# A nanobody on a glutamate ligase domain, residue by residue

The target is a glutamate ligase domain-containing protein from Lactobacillaceae, and the binder is a nanobody, a single antibody domain that reaches its partner through three loops, CDR1 to CDR3. Every structure and every binding effect described here was computed, not measured in a laboratory.

Target sequence: TGVKHRIQYLETIDGRRVYNDSKATNVEAATVALNAFDQPIVWLAGGLDRGLPMDALTPLVKKHVKSMVVFGQTAPLMAKIAKDAGVPVQTTENVMTAVPLAYEVSRPGDVILLSPAAASWDQYPNFEVRGDDFIKAVNQLKATVESGDK

Starting nanobody: QVQLVESGGGLVQAGGSLRLACIASGRTSSIIGMAWFRQAPGKEREFVAAIRWVGDDTYYGESVKGRFTISRDNAKNTVYLQMNRLKPEDTAVYFCAAIFDEGDTYDSPSDYDFWGQGTQVTVSS

The predicted pose of the binder on its target:
């Protein structure tokens, strides 16, 4: 594997490849991650609202993203981007709650990507803690899916 | 494209107080946090204090906690460091730093994008 929290492959769960890009604390880093895959992306995003425009993401969402799960202070702005791009969106509390929602809307062959495009400071001390919570949620999802439990 | 200018340094007796200011100019709207570091001769830069714009969360180095207070005035793009109960060990050049994006931590010089020229604080015994 490469750098932890930077487009980090974590797991394949029932055909969905899962990547952790918690280090994507800005739009430019998230742009790199969204452009990194040919497969449809279920995109988990959100964090600290800096009062800056994020509408440059709309064309990328149209091109790469099949569904969004959003959280944090930027969730309303991200939901608007999803609507403008014609992409389904769900709002949730945090990365832990976002993972099962992302799995539910995904299909085998999809990429599940955490690439927040925002700093973590609204909900976490740093992006590493955000990324570790995501990893924890992915491990919990894997256990649930592999056991066949409801 | 951000310039940081420190002021308020000087000579002070042990036990005394000083207030440093750091004025930011240029593209200040992108700043999400600012910090103070200090450097004594022959030593590496030491973290002193940091403040995040959102929530006004503050962080302090262990050697200054309880004695120094960081604060800000967004109307003037200014961050202050109130230094009380100064000790000779606080003698150093104090640098203001600003960050545009979240780094790995708040207390590492490598996480800060812009730096001021520094202001000397000398605490005599």
């Amino acid at each position: 594997t490469g750098v932890k929290h930077r487009i980090q492959y974590l797991e394949t769960i029932d055909g969905r490849r899962v990547y952790n890009d918690s280090k994507a604390t800005n739009v430019e880093a998230a742009t790199v991650a969204l452009n990194a895959f040919d497969q449809p992306i279920v995109w988990l995003a959100g964090g600290l609202d800096r009062g800056l425009p994020m509408d440059a993401l709309t064309p990328l969402v149209k091109k790469h993203v099949k569904s969004m799960v959003v959280f944090g202070q930027t969730a309303p702005l991200m939901a608007k981007i999803a609507k403008d791009a014609g992409v389904p969106v769900q709002t949730t509390e945090n990365v832990m709650t976002a993972v099962p929602l992302a799995y539910e809307v995904s299909r085998p062959g999809d990429v599940i990507l955490l690439s927040p495009a925002a700093a973590s400071w609204d909900q976490y001390p740093n992006f590493e803690v955000r990324g570790d919570d995501f990893i924890k949620a992915v491990n919990q999802l894997k256990a649930t899916v592999e056991s066949g439990d409801k | 494209q951000v310039q940081l200018v420190e002021s308020g340094g000087g000579l002070v007796q042990a036990g005394g107080s000083l207030r440093l200011a750091c004025i930011a100019s240029g593209r200040t709207s992108s700043i999400i946090g600012m910090a103070w570091f200090r450097q004594a001769p022959g030593k590496e830069r030491e973290f002193v204090a940091a403040i995040r714009w959102v929530g006004d969360d503050t962080y302090y180095g262990e050697s200054v906690k309880g004695r120094f207070t960081i604060s800000r005035d967004n109307a003037k793009n200014t961050v202050y460091l109130q230094m009380n109960r100064l000790k000779p060990e606080d003698t150093a050049v104090y640098f203001c730093a600003a960050i545009f994006d979240e780094g790995d931590t708040y207390d590492s010089p490598s996480d800060y994008d812009f730096w001021g020229q520094g202001t000397q604080v000398t605490v005599s015994s």

## Where the nanobody starts

Residues are numbered sequentially along each chain, not by an antibody scheme. The modelled site on the target is mostly loop: K23 to N26, L48 to L52, and A119 to N126, running into a helix at F127 and E128.

All three nanobody loops take part. In CDR1, I32 rests on the target's R50 and W121. In CDR2, R52 lies against W121 and hydrogen-bonds to the backbone of P125, while V54 covers L48. In CDR3, D101 hydrogen-bonds to T25 and N26, D104 sits against F127, and E102 reaches into the stretch from A119 to F127.

Each round below mutated the reference, meaning the best design up to that point.

## CDR1 and residue 102, facing R50 and W121

Round 1 combined I32Y/E102D/D113Y. The nanobody's I32 lay on the target's R50 and W121. Its E102 touched T25, A119, N126 and F127, and its side chain hydrogen-bonded to S120, W121 and the backbone of S120 and F127. D113 had no steady contact. The combination is predicted to be severely damaging, so the starting design stayed the reference. The model could not place the variant with confidence, leaving no new contacts to read. Shortening the acid at 102 may have hurt, but three mutations came together and none can be singled out.

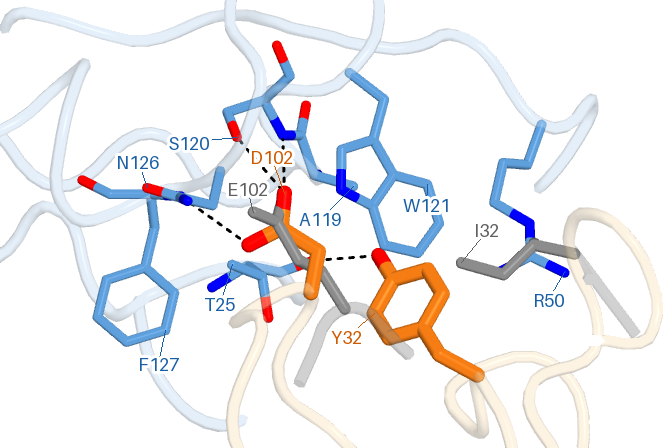
I32Y and E102D in close-up, with target residues including R50, S120, W121 and F127. In every panel, a dashed line is a polar contact in that particular model; the text counts only contacts that most of the models share.

Round 2 tried S29L/S30L/I32L, all in CDR1. S29 had no steady contact, S30 only brushed the target's R50, and I32 covered R50 and W121. The modelled interaction gets stronger, a plain gain, and all three leucines were carried forward. L32 kept its predecessor's contacts, L29 lightly touched R50 and L52, and the backbone of L30 hydrogen-bonded to R50. Some CDR3 packing on N26 and A119 was lost. The likely benefit is more greasy surface beside L52, though the round cannot say which leucine matters most.

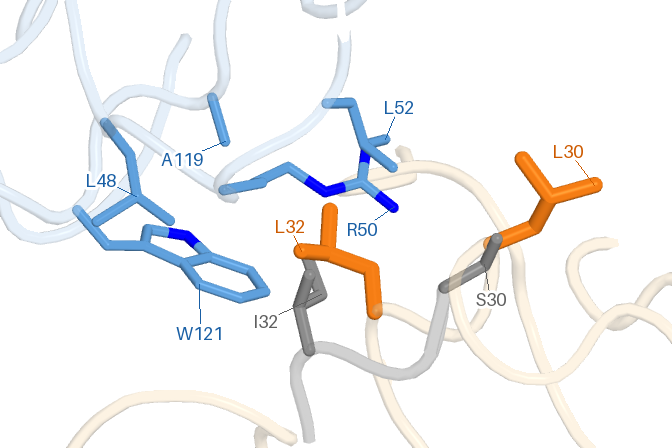
S30L and I32L in close-up, near the target's L48, R50, L52, A119 and W121.

Round 3 changed one residue, E102W. In the new reference, the nanobody's E102 still packed against T25, W121, N126 and F127 and kept its hydrogen bonds to S120, W121 and the backbone of S120 and F127. Tryptophan is strongly disfavored by the calculation, and the reference did not change. No reliable pose emerged. A plausible reason is that tryptophan is much bulkier and lacks the negative charge.

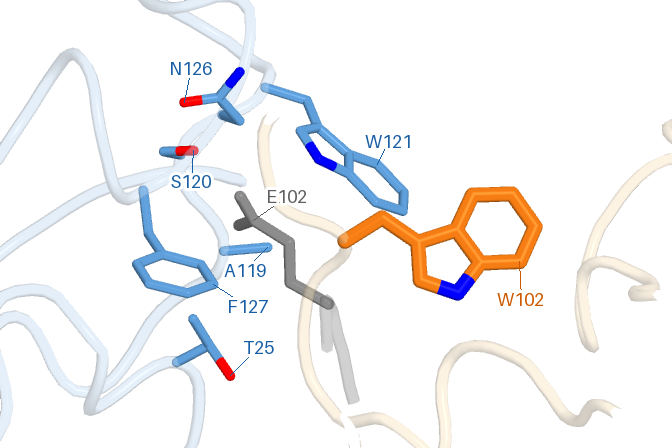
E102W in close-up, with the target's T25, A119, S120, W121, N126 and F127.

## F100, CDR1 and residue 102

Round 4 made F100Y in CDR3, where the phenylalanine made only slight contact with the target's R50. The mutant is predicted to bind more weakly, and F100 stayed. Y100 grazed N26 as well as R50, and the backbone of L29 gained a hydrogen bond to R50. Elsewhere, the nanobody's D104 came near the target's E128, and that repulsion between like charges may be part of the cost.

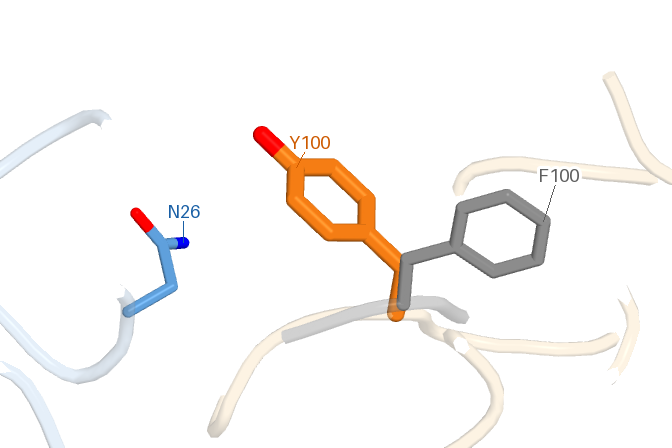
F100Y in close-up, beside the target's N26.

Round 5 joined I31F/L32G/E102D. The nanobody's I31 lightly touched the target's R50, L32 covered R50 and W121, and E102 held the contacts described in round 3. The set is predicted to be highly damaging, and none of it was kept. The pose was again unreliable. Glycine has no side chain to cover W121, which may have contributed, but the three effects cannot be separated.

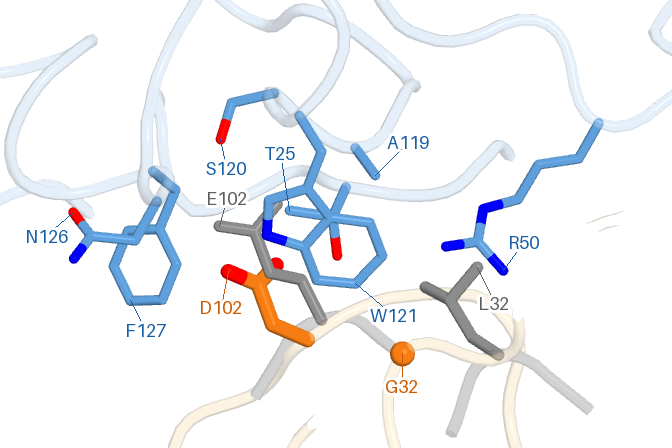
L32G and E102D in close-up, with target residues including R50, S120, W121 and F127.

Round 6 paired L32F/E102L, at the same two contact points: L32 on the target's R50 and W121, and E102 with its hydrogen bonds around S120 and W121. The modelled interaction gets much weaker, and the reference held. With no trustworthy pose, the chemistry is the only guide: leucine cannot form the side-chain hydrogen bonds that glutamate made. The part played by L32F remains unknown.

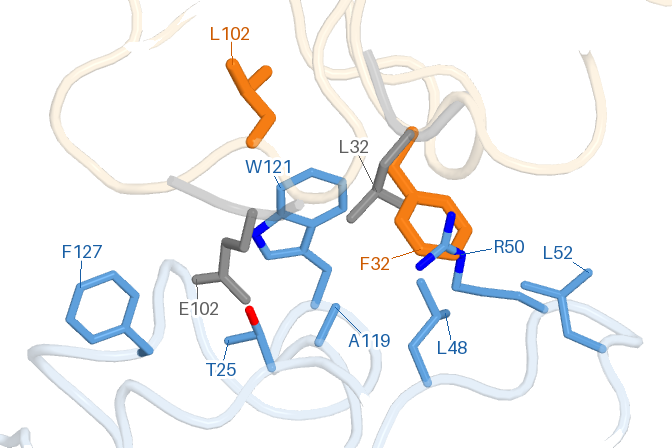
L32F and E102L laid onto the earlier design's pose, near target residues including R50, W121 and F127.

## The edge formed by T25 and N26

Round 7 tested D101H. The nanobody's D101 hydrogen-bonded to the target's T25 and N26. The swap is predicted to be strongly advantageous, and H101 entered the reference. On paper this is surprising, because H101 only skims T25 and N26, and D104 lost a salt bridge with K23. In exchange, the backbones of I31 and F100 gained hydrogen bonds to R50 and N26, and L32 reached A119, while L30 gave up its backbone bond to R50. These trades do not clearly explain so large a gain.

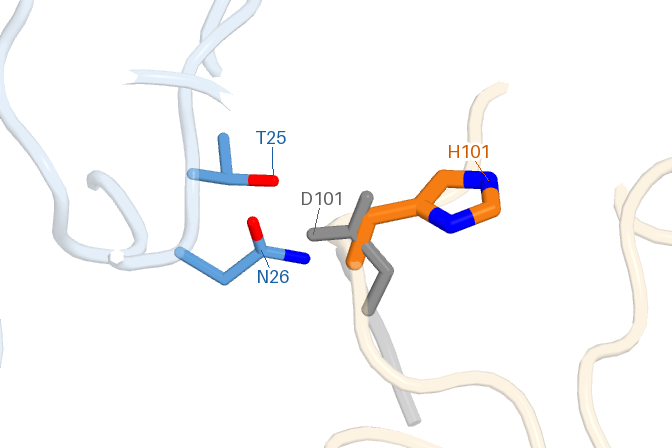
D101H in close-up, beside the target's T25 and N26.

Round 8 tried F100D, next door. By now the backbone of F100 hydrogen-bonded to the target's N26. The calculation calls the mutation harmless, with essentially no change, and F100 was retained. D100 kept the backbone bond and added one from its side chain to N26, but it also placed a negative charge near the target's E28. The two effects may roughly cancel.

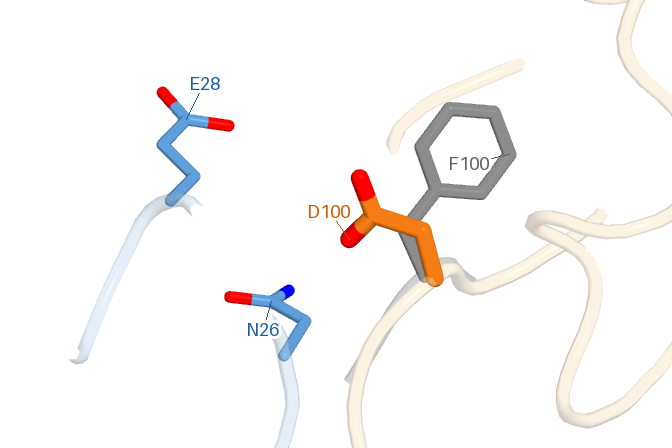
F100D in close-up, with the target's N26 and E28.

## CDR1 beside R50

Round 9 made I31T. The nanobody's I31 contributed a backbone hydrogen bond to the target's R50. Threonine is predicted to be very harmful here, and I31 remained. The model lost its confident placement. Threonine is smaller and more polar than isoleucine, which may matter, but a contact made through the backbone does not itself explain the loss.

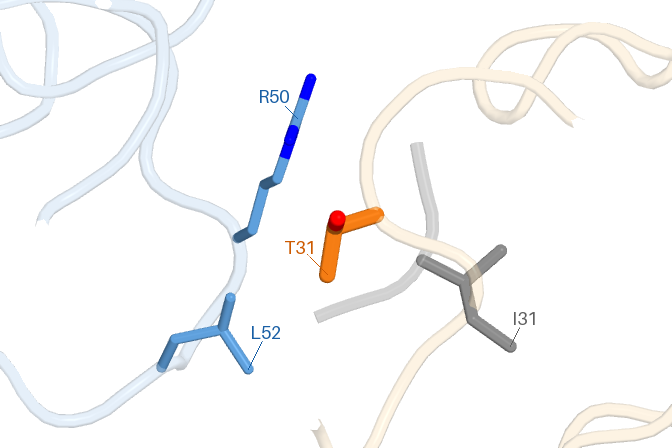
I31T in close-up, near the target's R50 and L52.

## Residue 102 and its surroundings

Round 10 combined E102D/Y106F. In the reference, the backbone of the nanobody's E102 hydrogen-bonded to the target's T25, in addition to its packing and its side-chain bonds to S120, W121 and the backbone of S120 and F127. Y106 lightly touched W121. The pair is predicted to bind far more weakly, and neither mutation was adopted. F106 kept the light touch on W121. D102 still bonded to S120 and W121 but lost its bonds to T25 and F127. A new salt bridge between the nanobody's R27 and the target's E28 did not compensate.

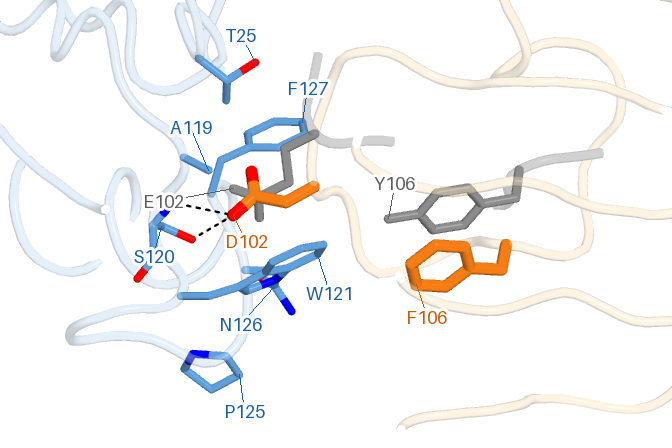
E102D and Y106F in close-up, with target residues including T25, S120, W121 and F127.

Round 11 isolated E102D, starting from those same E102 contacts. On its own it is still predicted to be severely damaging, so glutamate stayed. D102 kept its bonds to S120 but lost those to T25, F127 and the W121 side chain. Aspartate carries the same charge on a shorter side chain, so reach is the likely problem.

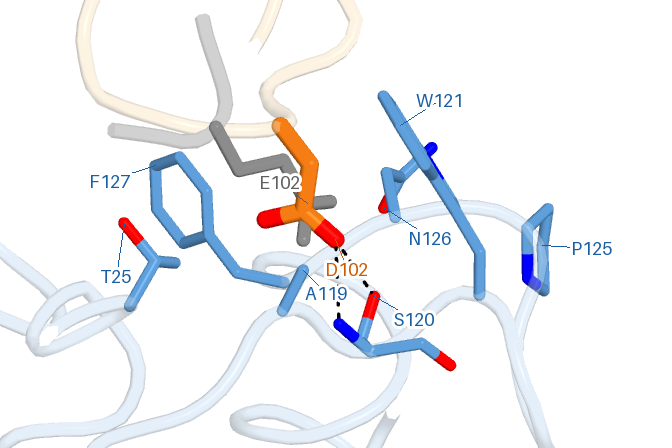
E102D alone in close-up, with target residues including T25, S120, W121 and F127.

Round 12 put threonine at the same place, E102T, again replacing the glutamate bonded to the target's T25, S120, W121 and F127. It too is heavily disfavored by the calculation, and the reference was unchanged. No dependable pose was found. Threonine is both shorter and uncharged, which probably leaves this polar stretch poorly served.

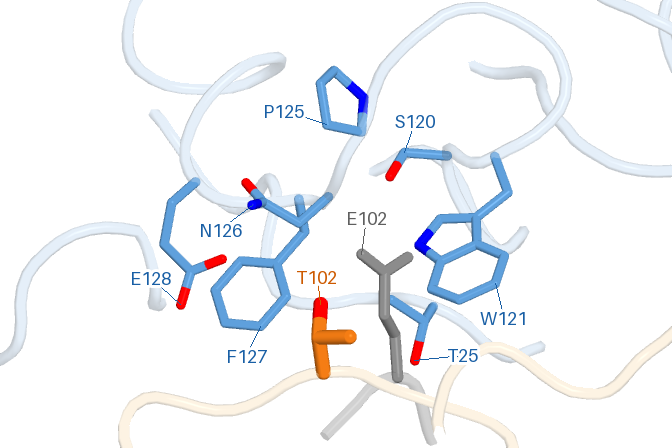
E102T in close-up, with target residues including T25, S120, W121 and F127.

## CDR3 positions 99, 103 and 106

Round 13 joined I99L/G103P. The nanobody's I99 had no steady contact, and G103 barely met the target's F127. The pair is predicted to be helpful, a plain improvement, and both mutations were carried forward. Their own contacts hardly changed, but the nanobody's D104 regained its salt bridge with K23. That attraction between opposite charges may account for the gain. Which mutation brought it about is unresolved.

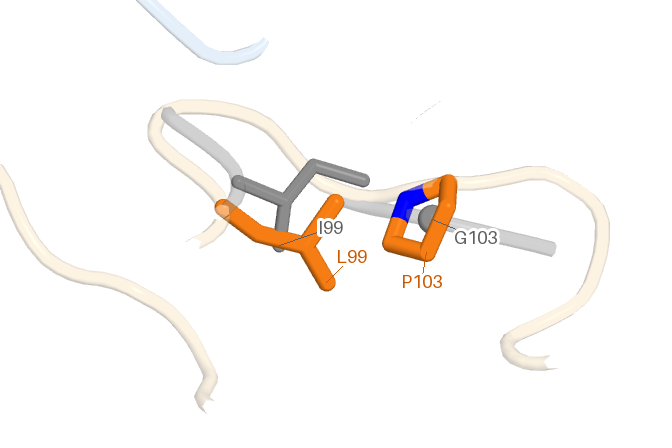
I99L and G103P in close-up, with no target residue near enough to be drawn.

Round 14 tried P103V/Y106H. P103 lightly touched the target's F127, and Y106 did the same to W121. Together the changes are predicted to be very damaging, and both were dropped. The pose could not be trusted. Histidine is smaller and more polar than tyrosine, a possible handicap beside W121, but the round does not separate it from the loss of proline.

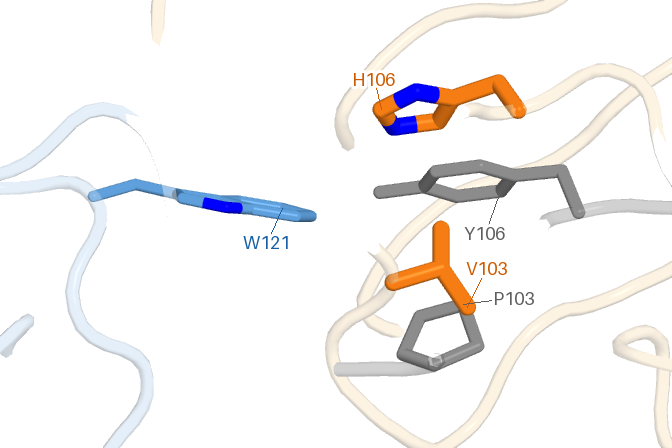
P103V and Y106H in close-up, near the target's W121.

## CDR2, CDR1 and F100

Round 15 combined V54Q/F100D. The nanobody's V54 covered the target's L48, and the backbone of F100 bonded to N26. The double mutant is predicted to bind more weakly, and the reference stood. Q54 still lay on L48, and D100 again bonded to N26 while sitting near E28. Since F100D alone was neutral in an earlier reference, suspicion falls on V54Q, perhaps because a polar side chain suits a leucine less well.

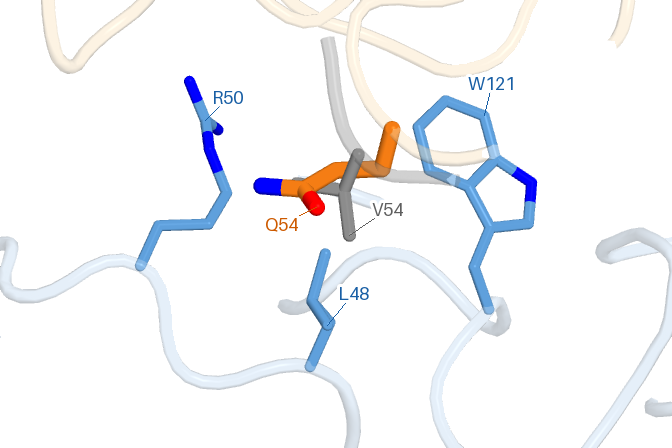
V54Q in close-up, near the target's L48, R50 and W121.

Round 16 paired G33A/F100D. G33 had no steady contact, and F100 held its backbone bond to the target's N26. The pair is predicted to be tolerated, with no real change, so the reference was kept. A33 also made no steady contact, and D100 showed its familiar mix of a bond to N26 and a like charge near E28.

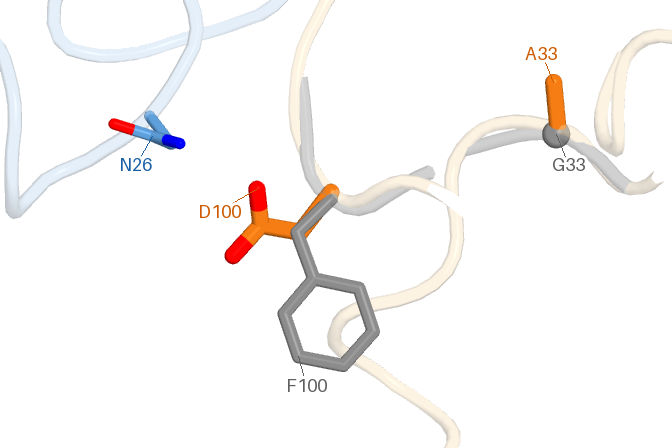
G33A and F100D in close-up, beside the target's N26.

## The finished design

The overall best is therefore the reference set in round 13, which carries S29L/S30L/I32L/I99L/D101H/G103P. It is predicted to bind far more tightly than the starting design, with a confidently modelled interface.

Final nanobody: QVQLVESGGGLVQAGGSLRLACIASGRTLLILGMAWFRQAPGKEREFVAAIRWVGDDTYYGESVKGRFTISRDNAKNTVYLQMNRLKPEDTAVYFCAALFHEPDTYDSPSDYDFWGQGTQVTVSS

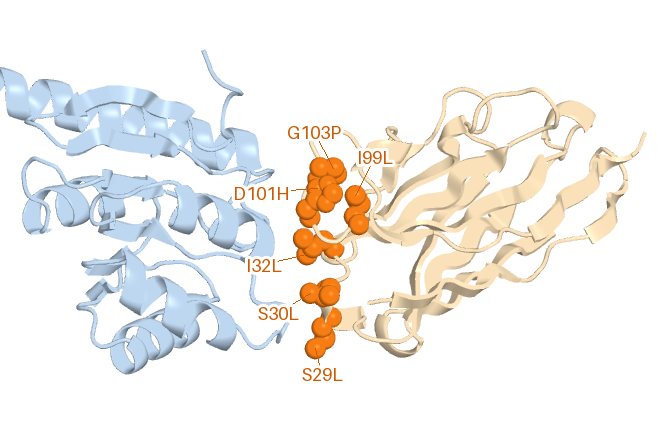
The whole final complex, with the target in pale blue, the nanobody in pale orange and the side chains that differ from the start as orange spheres.

## What this target wants from a binder

The predictions most clearly favor a glutamate at nanobody position 102, long enough and charged enough to serve the target's T25, S120, W121 and F127. Aspartate, threonine and tryptophan each failed there alone in the calculations. Leucine failed only alongside another change.

Around R50, L52 and W121, they favor a greasy CDR1: leucines at 29, 30 and 32, judged only as a set, and isoleucine rather than threonine at 31. Aromatic residues or glycine at 32 were never tested apart from changes at 102, so they remain open questions. Valine at 54 suits L48, and glutamine there is probably best avoided.

Histidine is strongly preferred to aspartate at 101, for reasons the contacts leave unclear. Position 100 accepts phenylalanine or aspartate about equally, while tyrosine looked worse in an earlier reference. Proline at 103 was favored together with leucine at 99. An acid at 104 can pair with K23, but E28 and E128 are reasons to be careful about adding more negative charge nearby.